Side-chain chemistry at an antibody interface with a HicB-like antitoxin

The chemical problem at this site was to cover nonpolar side chains while accommodating the charged and polar groups that lay among them. The target, a HicB-like antitoxin domain-containing protein from the Microgenomates group, presented this mixture across both strands and helices, and the binder was an antibody Fv. All structures and binding effects described here were inferred by computation, and none was measured.

Target sequence: MGKVQFALSVIVIKEGDSFIAYSPALDLSTAGETYAEAKKRFEEAVGIFFEEISQKNTVDKALTELGWQKQNNEYLPPMVVGSQTENFSVPRFVN

Starting Fv: VH: QVQLVQSGAEVKKPGSSVKVSCKASGGSSRGITIHWVRQAPGQGLEWIGRIKIDLGITNYNQKFKGRATITADKSTSTAYMELSSLRSEDTAVYYCARPEFSFRGLLAYWGQGTLVTVSS VL: QIQLTQSPSSLSASVGDRVTITCSASSSVKYIYWYQQKPGKAPKAWIYYTDNLASGVPSRFSGSGSGTDYTLTISSLQPEDFATYYCQQESNRLLTFGGGTKVEIK

Modelled complex:
Amino acid sequence: MGKVQFALSVIVIKEGDSFIAYSPALDLSTAGETYAEAKKRFEEAVGIFFEEISQKNTVDKALTELGWQKQNNEYLPPMVVGSQTENFSVPRFVN
Amino acid sequence: QVQLVQSGAEVKKPGSSVKVSCKASGGSSRGITIHWVRQAPGQGLEWIGRIKIDLGITNYNQKFKGRATITADKSTSTAYMELSSLRSEDTAVYYCARPEFSFRGLLAYWGQGTLVTVSS
Amino acid sequence: QIQLTQSPSSLSASVGDRVTITCSASSSVKYIYWYQQKPGKAPKAWIYYTDNLASGVPSRFSGSGSGTDYTLTISSLQPEDFATYYCQQESNRLLTFGGGTKVEIK
Repeated sequence: MGKVQFALSVIVIKEGDSFIAYSPALDLSTAGETYAEAKKRFEEAVGIFFEEISQKNTVDKALTELGWQKQNNEYLPPMVVGSQTENFSVPRFVN
Repeated sequence: QVQLVQSGAEVKKPGSSVKVSCKASGGSSRGITIHWVRQAPGQGLEWIGRIKIDLGITNYNQKFKGRATITADKSTSTAYMELSSLRSEDTAVYYCARPEFSFRGLLAYWGQGTLVTVSS
Repeated sequence: QIQLTQSPSSLSASVGDRVTITCSASSSVKYIYWYQQKPGKAPKAWIYYTDNLASGVPSRFSGSGSGTDYTLTISSLQPEDFATYYCQQESNRLLTFGGGTKVEIK
């Protein structure tokens, strides 16, 4: 596979003093002590992911497993179609 | 190199709980997912559940819903599996396992196993 | 939750025989993974994505299938192939294993 450009939705979560970058399309996460570090590590992880599946000749199978769709000899990642903050009421649980 | 080291064997009474640990080291630290699989003596493999350590996201085999709790400490790359209300049928070797970095479904690396014996 | 049924549950065969193990899913799955386990040892990844051999697996092993029906074949059984073989699938982050097939050498 030569160089291909695609867009991925990336969610960044702050948890305590750390940041976690996550892509639903790859089921891939990385962590960092800063927002920039988490994103940089995520970019590196994406690169390693695609390098590894290319070297193993498993690109089609790996992306299919993750729910990507093949159209016109291109793979399209699953799309994030919504993101909302919603309110919920749940039973109180006592430990 | 990837290593999964589990806590030692345990003997438990019916009705009690057990908590087994699995420390991951070596290899890529990116996107660590730990699965728990058990095997009763002379029996097959049974998947209990998994955790994505960084996010704390878990998925469970429905059979263990309400009895198994999988947690993690991402600062030490350690996963835990707690099984409550133990019965003699829960006697098994409990394995942790993780996928290879680029695979979601293949359990490429396995811990040494932890024998949990439940006896009255 | 998808169930995997392996057949046979056990078999005995002679060195050099062709051995076929089947794995049937209760509904369509994308890929089947296979594991080899010897007594007292943790399972080893053996075949992934249905037909890809894991590193170090001899070429006499092969996997095939699609949809609900999958096979593991050993073209010429060797003494070191005595083991139990498990199929496994993953769907929506839930894993299931087949019941296993014990292969014994006559």

Numbering is sequential along each chain, and binder residues are marked heavy or light. In the starting model, the first two heavy-chain loops met the target strand around Asp27 and Ser29. Heavy Phe101 rested among target Leu28, Ala45, Ile48 and Phe49, while the light chain faced the helix bearing target Lys61 and Glu65. Each variant was made from, and compared with, the best design so far.

The heavy Gly31Ser swap was predicted to be neutral for binding. Serine preserved the backbone hydrogen bond to target Ser29, added another bond to that backbone and touched target Leu28. A small side chain apparently fitted but brought no clear advantage, so glycine stayed.

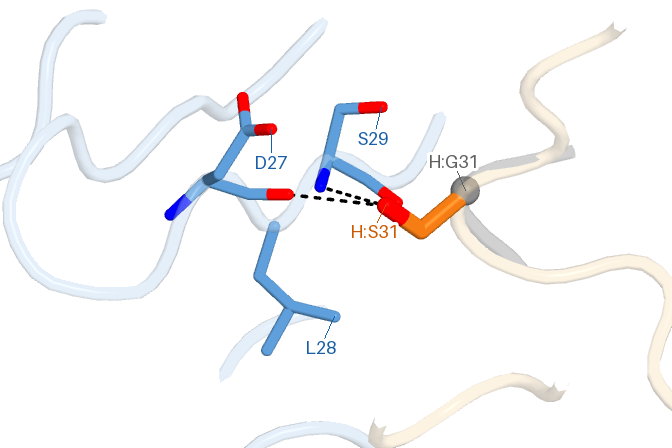
Heavy Gly31Ser, with the old residue gray, the new side chain orange, and target Asp27, Leu28 and Ser29 blue. Here and below, any dashes link polar atoms that lie close in one sampled model; the text follows the consensus of the predictions, so the two can differ.

The light Tyr49Lys variant was predicted to be a far weaker binder than the starting design. The tyrosine had lain against target Thr58, Lys61, Ala62 and Glu65 and hydrogen-bonded to the glutamate. The variant could not be placed reliably, but losing the ring and bringing a positive charge near target Lys61 were plausible costs.

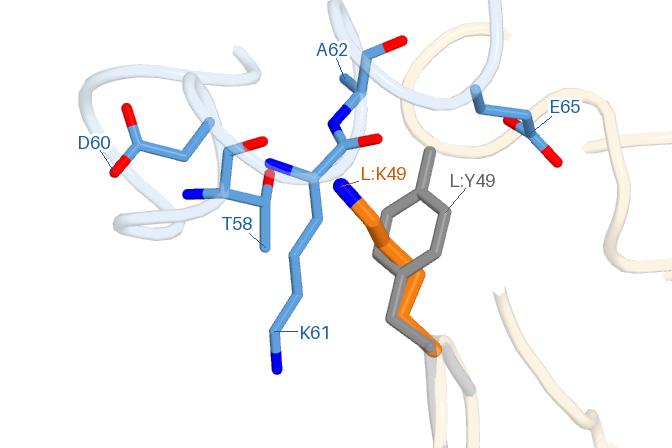
Light Tyr49Lys laid onto the earlier design's pose, near target Thr58, Lys61, Ala62 and Glu65.

With heavy Lys52Phe/Arg104Pro, the modelled hold on the target loosened. The lysine had hydrogen-bonded to the backbone of target Asp27, and the arginine to that of target Glu65. Neither new side chain could donate such a bond, although no dependable structure emerged and the two effects could not be separated.

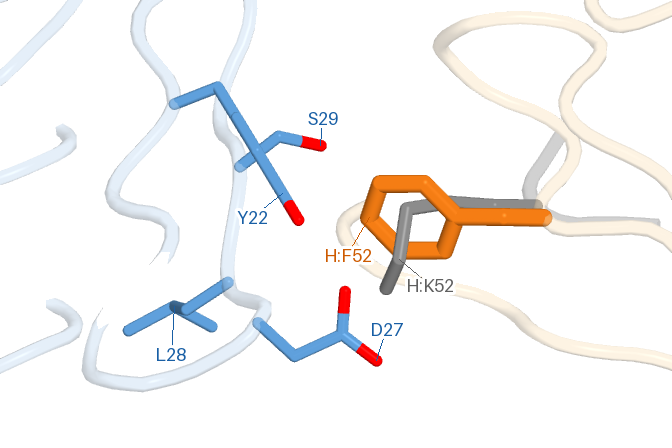
Heavy Lys52Phe with target Tyr22, Asp27, Leu28 and Ser29.

For predicted binding, light Glu90Asp was neutral. The shorter acid still sat near target Glu65, so any repulsion between them presumably persisted. The salt bridge from heavy Arg50 to target Asp27 also disappeared, and the swap was not kept.

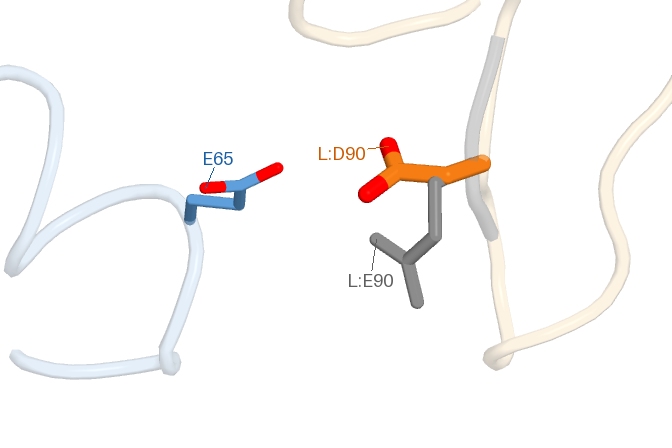
Light Glu90Asp beside target Glu65.

The heavy Arg50Thr swap made little difference to computed binding and was not carried forward. Threonine gave up the salt bridge to target Asp27 and made no lasting contact of its own. That bridge seemed dispensable, perhaps because light Arg93 also paired with the aspartate.

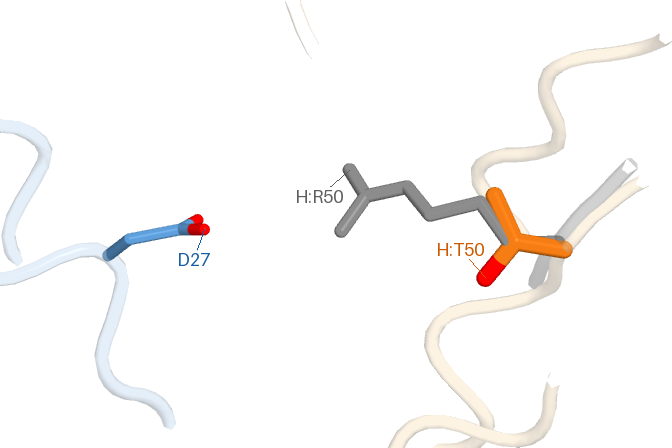
Heavy Arg50Thr with target Asp27.

The heavy Leu55Glu/light Arg93Glu variant was expected to bind more weakly than the starting design. The leucine had covered target Ile20, Tyr22 and Ser29, while the arginine had bonded to target Tyr22 and Asp27. The new arrangement was uncertain, but an acid on a nonpolar patch or an acid facing an aspartate could each have been unfavorable.

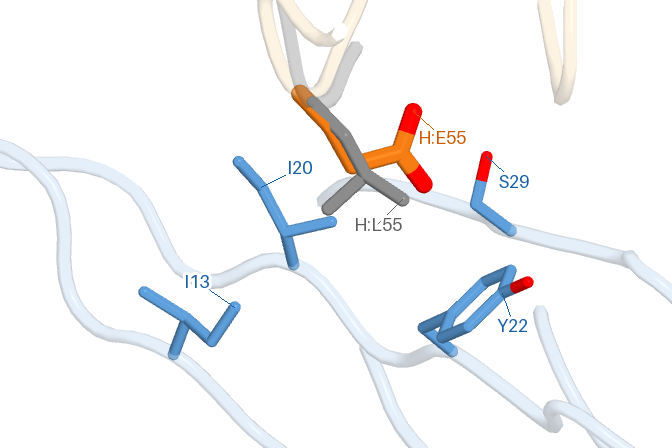
Heavy Leu55Glu superimposed on the earlier design's pose, with target Ile13, Ile20, Tyr22 and Ser29.

With heavy Gly31Tyr, the predicted hold loosened. Glycine had paired backbone to backbone with target Ser29, and the tyrosine variant had no well-defined placement. Since serine had been tolerated, the likeliest reading was that this close approach left too little room for a ring.

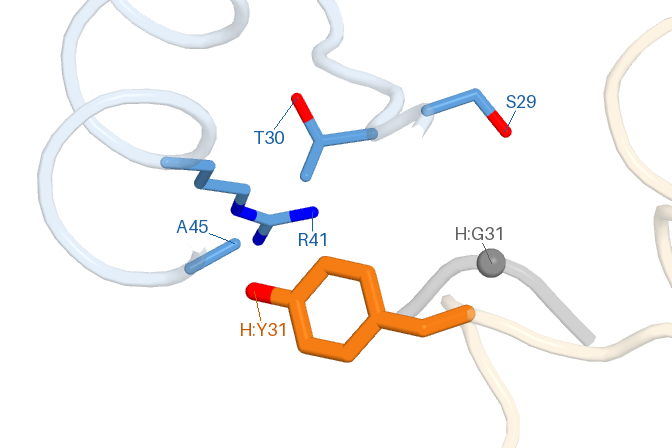
Heavy Gly31Tyr with target Ser29, Thr30, Arg41 and Ala45.

For modelled binding, heavy Arg30Tyr/Arg50His was beneficial, and this variant became the best design so far. The tyrosine kept its predecessor's contacts with target Thr30 and Ala45, reached target Arg41 and Ile48, and hydrogen-bonded to target Glu44. The histidine lost the bridge to target Asp27. A ring tipped with a hydroxyl plausibly suited this partly nonpolar surface, but neither swap was tested alone.

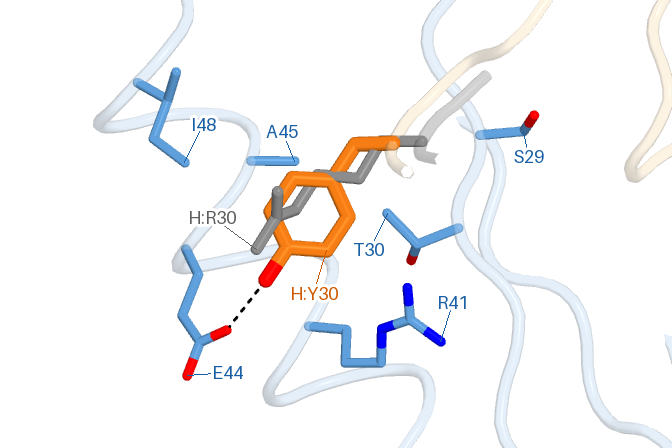
Heavy Arg30Tyr among target Thr30, Arg41, Glu44, Ala45 and Ile48.

The heavy Leu55Val/Glu100Asp swaps hurt predicted binding. Valine still reached target Ile20 but no longer Tyr22 or Ser29, whereas aspartate retained the salt bridge to target Lys56. Heavy Gly31, Lys52 and Asp54 also lost hydrogen bonds to the target strand. This suggested that leucine helped seat the loops, though either shortening could have contributed.

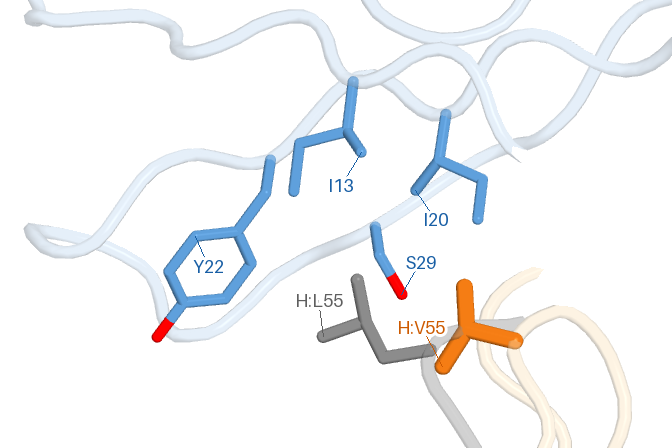
Heavy Leu55Val with target Ile13, Ile20, Tyr22 and Ser29.

The heavy Arg104Pro variant was computed to be a weaker binder than the best design so far. In that design the arginine formed a salt bridge with target Asp27 and leaned against target Glu65, whereas proline only grazed the glutamate. The loss of a long cation between these acids probably mattered, and proline may also have constrained the loop.

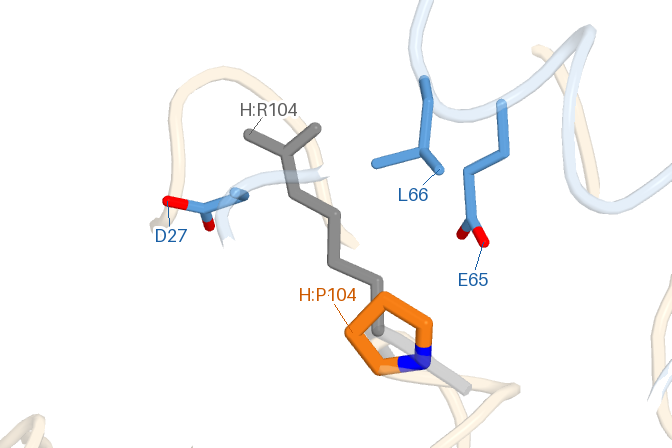
Heavy Arg104Pro with target Asp27, Glu65 and Leu66.

With heavy Asp54Ser/light Tyr31Arg, the modelled hold loosened greatly. The aspartate had hydrogen-bonded to target Ser29, and the tyrosine had rested on target Lys61 and Glu65. The pair may have disturbed strand and helix contacts together, but without a reliable structure the cause remained open.

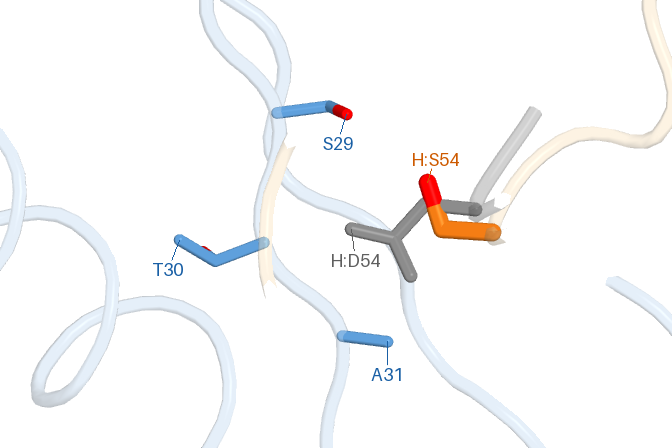
Heavy Asp54Ser laid onto the earlier design's pose, with target Ser29, Thr30 and Ala31.

For computed binding, heavy Ser29Asp was neutral. The serine had made no persistent contact, and aspartate only brushed target Arg41. The opposite charges formed no salt bridge, and serine was retained.

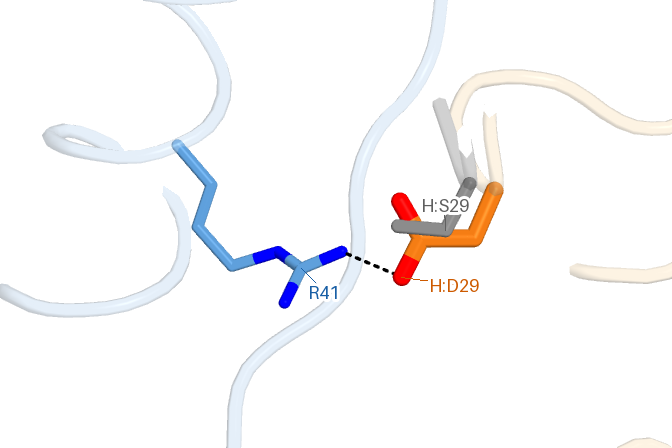
Heavy Ser29Asp with target Arg41.

The heavy Phe103Ile swap helped predicted binding and was carried forward. Phenylalanine had lain against target Lys56, while isoleucine made only glancing contact with target Lys56 and Glu65. Neighboring heavy Arg104 regained a hydrogen bond to the backbone of target Glu65, but other packing was lost, so the contacts did not clearly explain the gain.

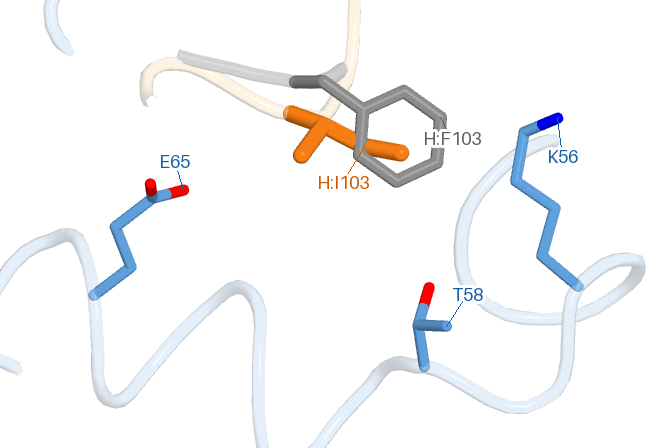
Heavy Phe103Ile with target Lys56, Thr58 and Glu65.

The light Tyr33His/Tyr48Ala variant was predicted to bind more weakly than the best design so far. Histidine lost the hydrogen bond to target Glu65, and alanine lost faint contacts with target Lys56 and Thr58. Hydrogen bonds from heavy Arg104 and Gly105 to the same glutamate vanished too. One or both rings may therefore have supported the adjacent heavy-chain loop.

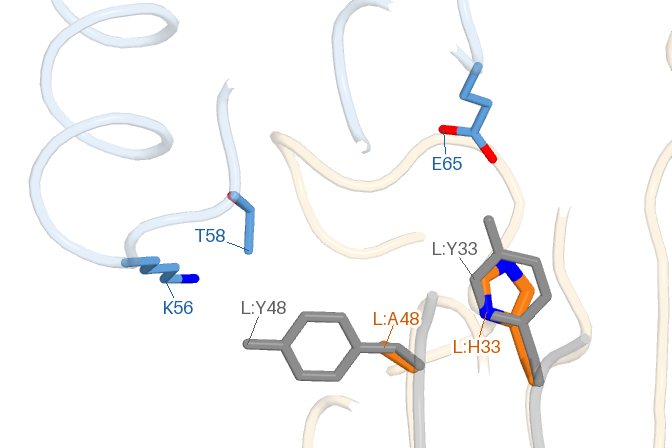
Light Tyr33His/Tyr48Ala with target Lys56, Thr58 and Glu65.

With light Tyr31Arg/Arg93Lys, the computed hold loosened. The new arginine formed a salt bridge with target Glu65 but gave up the tyrosine's contacts with target Lys61 and Thr64, while lysine kept the bridge to target Asp27. Heavy Arg104 lost its bonds to target Asp27 and the Glu65 backbone. The added charge pair apparently did not repay these losses.

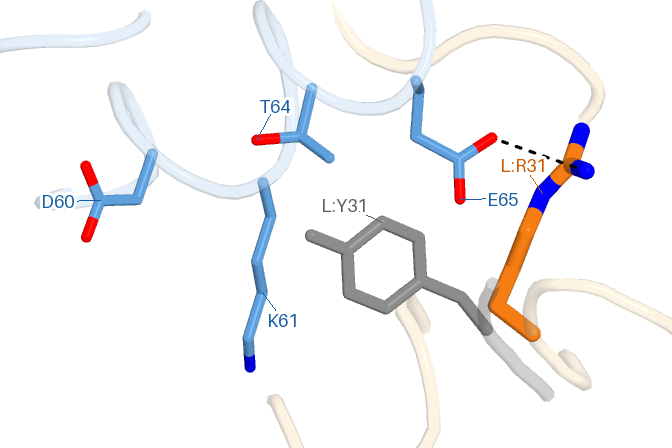
Light Tyr31Arg with target Asp60, Lys61, Thr64 and Glu65.

For predicted binding, light Glu90Tyr was beneficial, and the swap was kept. Tyrosine scarcely met target Glu65, but it removed the nearby negative charge that aspartate had preserved. Heavy Arg104 gained a salt bridge to that glutamate, although hydrogen bonds to it from light Tyr33 and the heavy-chain backbone were lost. Relief of repulsion seemed a likelier explanation than direct contact by the ring.

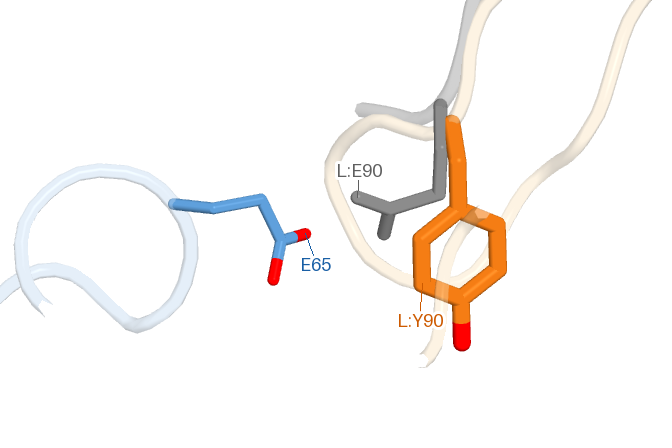
Light Glu90Tyr beside target Glu65.

The best design overall thus carried heavy Arg30Tyr/Arg50His/Phe103Ile and light Glu90Tyr. It was predicted to bind far better than the start, with moderate confidence in the modelled interface.

Final Fv: VH: QVQLVQSGAEVKKPGSSVKVSCKASGGSSYGITIHWVRQAPGQGLEWIGHIKIDLGITNYNQKFKGRATITADKSTSTAYMELSSLRSEDTAVYYCARPEFSIRGLLAYWGQGTLVTVSS VL: QIQLTQSPSSLSASVGDRVTITCSASSSVKYIYWYQQKPGKAPKAWIYYTDNLASGVPSRFSGSGSGTDYTLTISSLQPEDFATYYCQQYSNRLLTFGGGTKVEIK

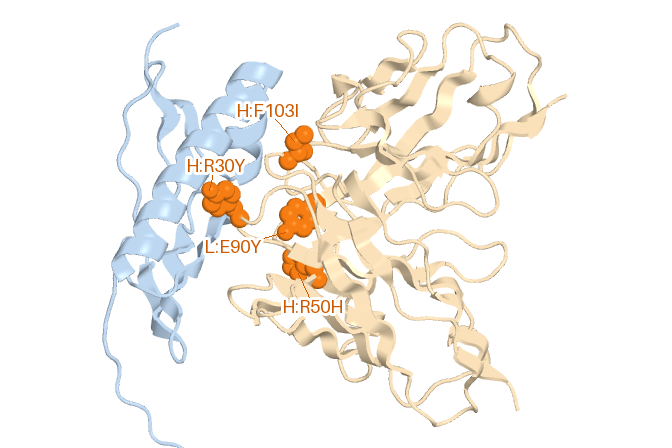
The final complex, with the target pale blue, the binder pale orange and the side chains that differ from the start as orange spheres.

Along the target strands, the predictions favored a small residue at heavy position 31 for backbone pairing with target Ser29, and leucine at heavy 55 over target Ile20 and Tyr22, with heavy Lys52 and Asp54 supplying hydrogen bonds. Against the helices they favored tyrosines at heavy 30, light 31 and light 49, and isoleucine over phenylalanine at heavy 103. Heavy Phe101 occupied a nonpolar patch but was never varied. Between target Asp27 and Glu65, they favored arginine at heavy 104, with uncharged tyrosine nearby at light 90 and a cation at light 93.

The predictions argued against bulk at heavy 31, proline at heavy 104, an acid at light 90 and lysine at light 49. On the less certain evidence of paired swaps, they also disfavored a shorter or acidic residue at heavy 55, an acid at light 93, and the loss of the tyrosines at light 31, 33 and 48.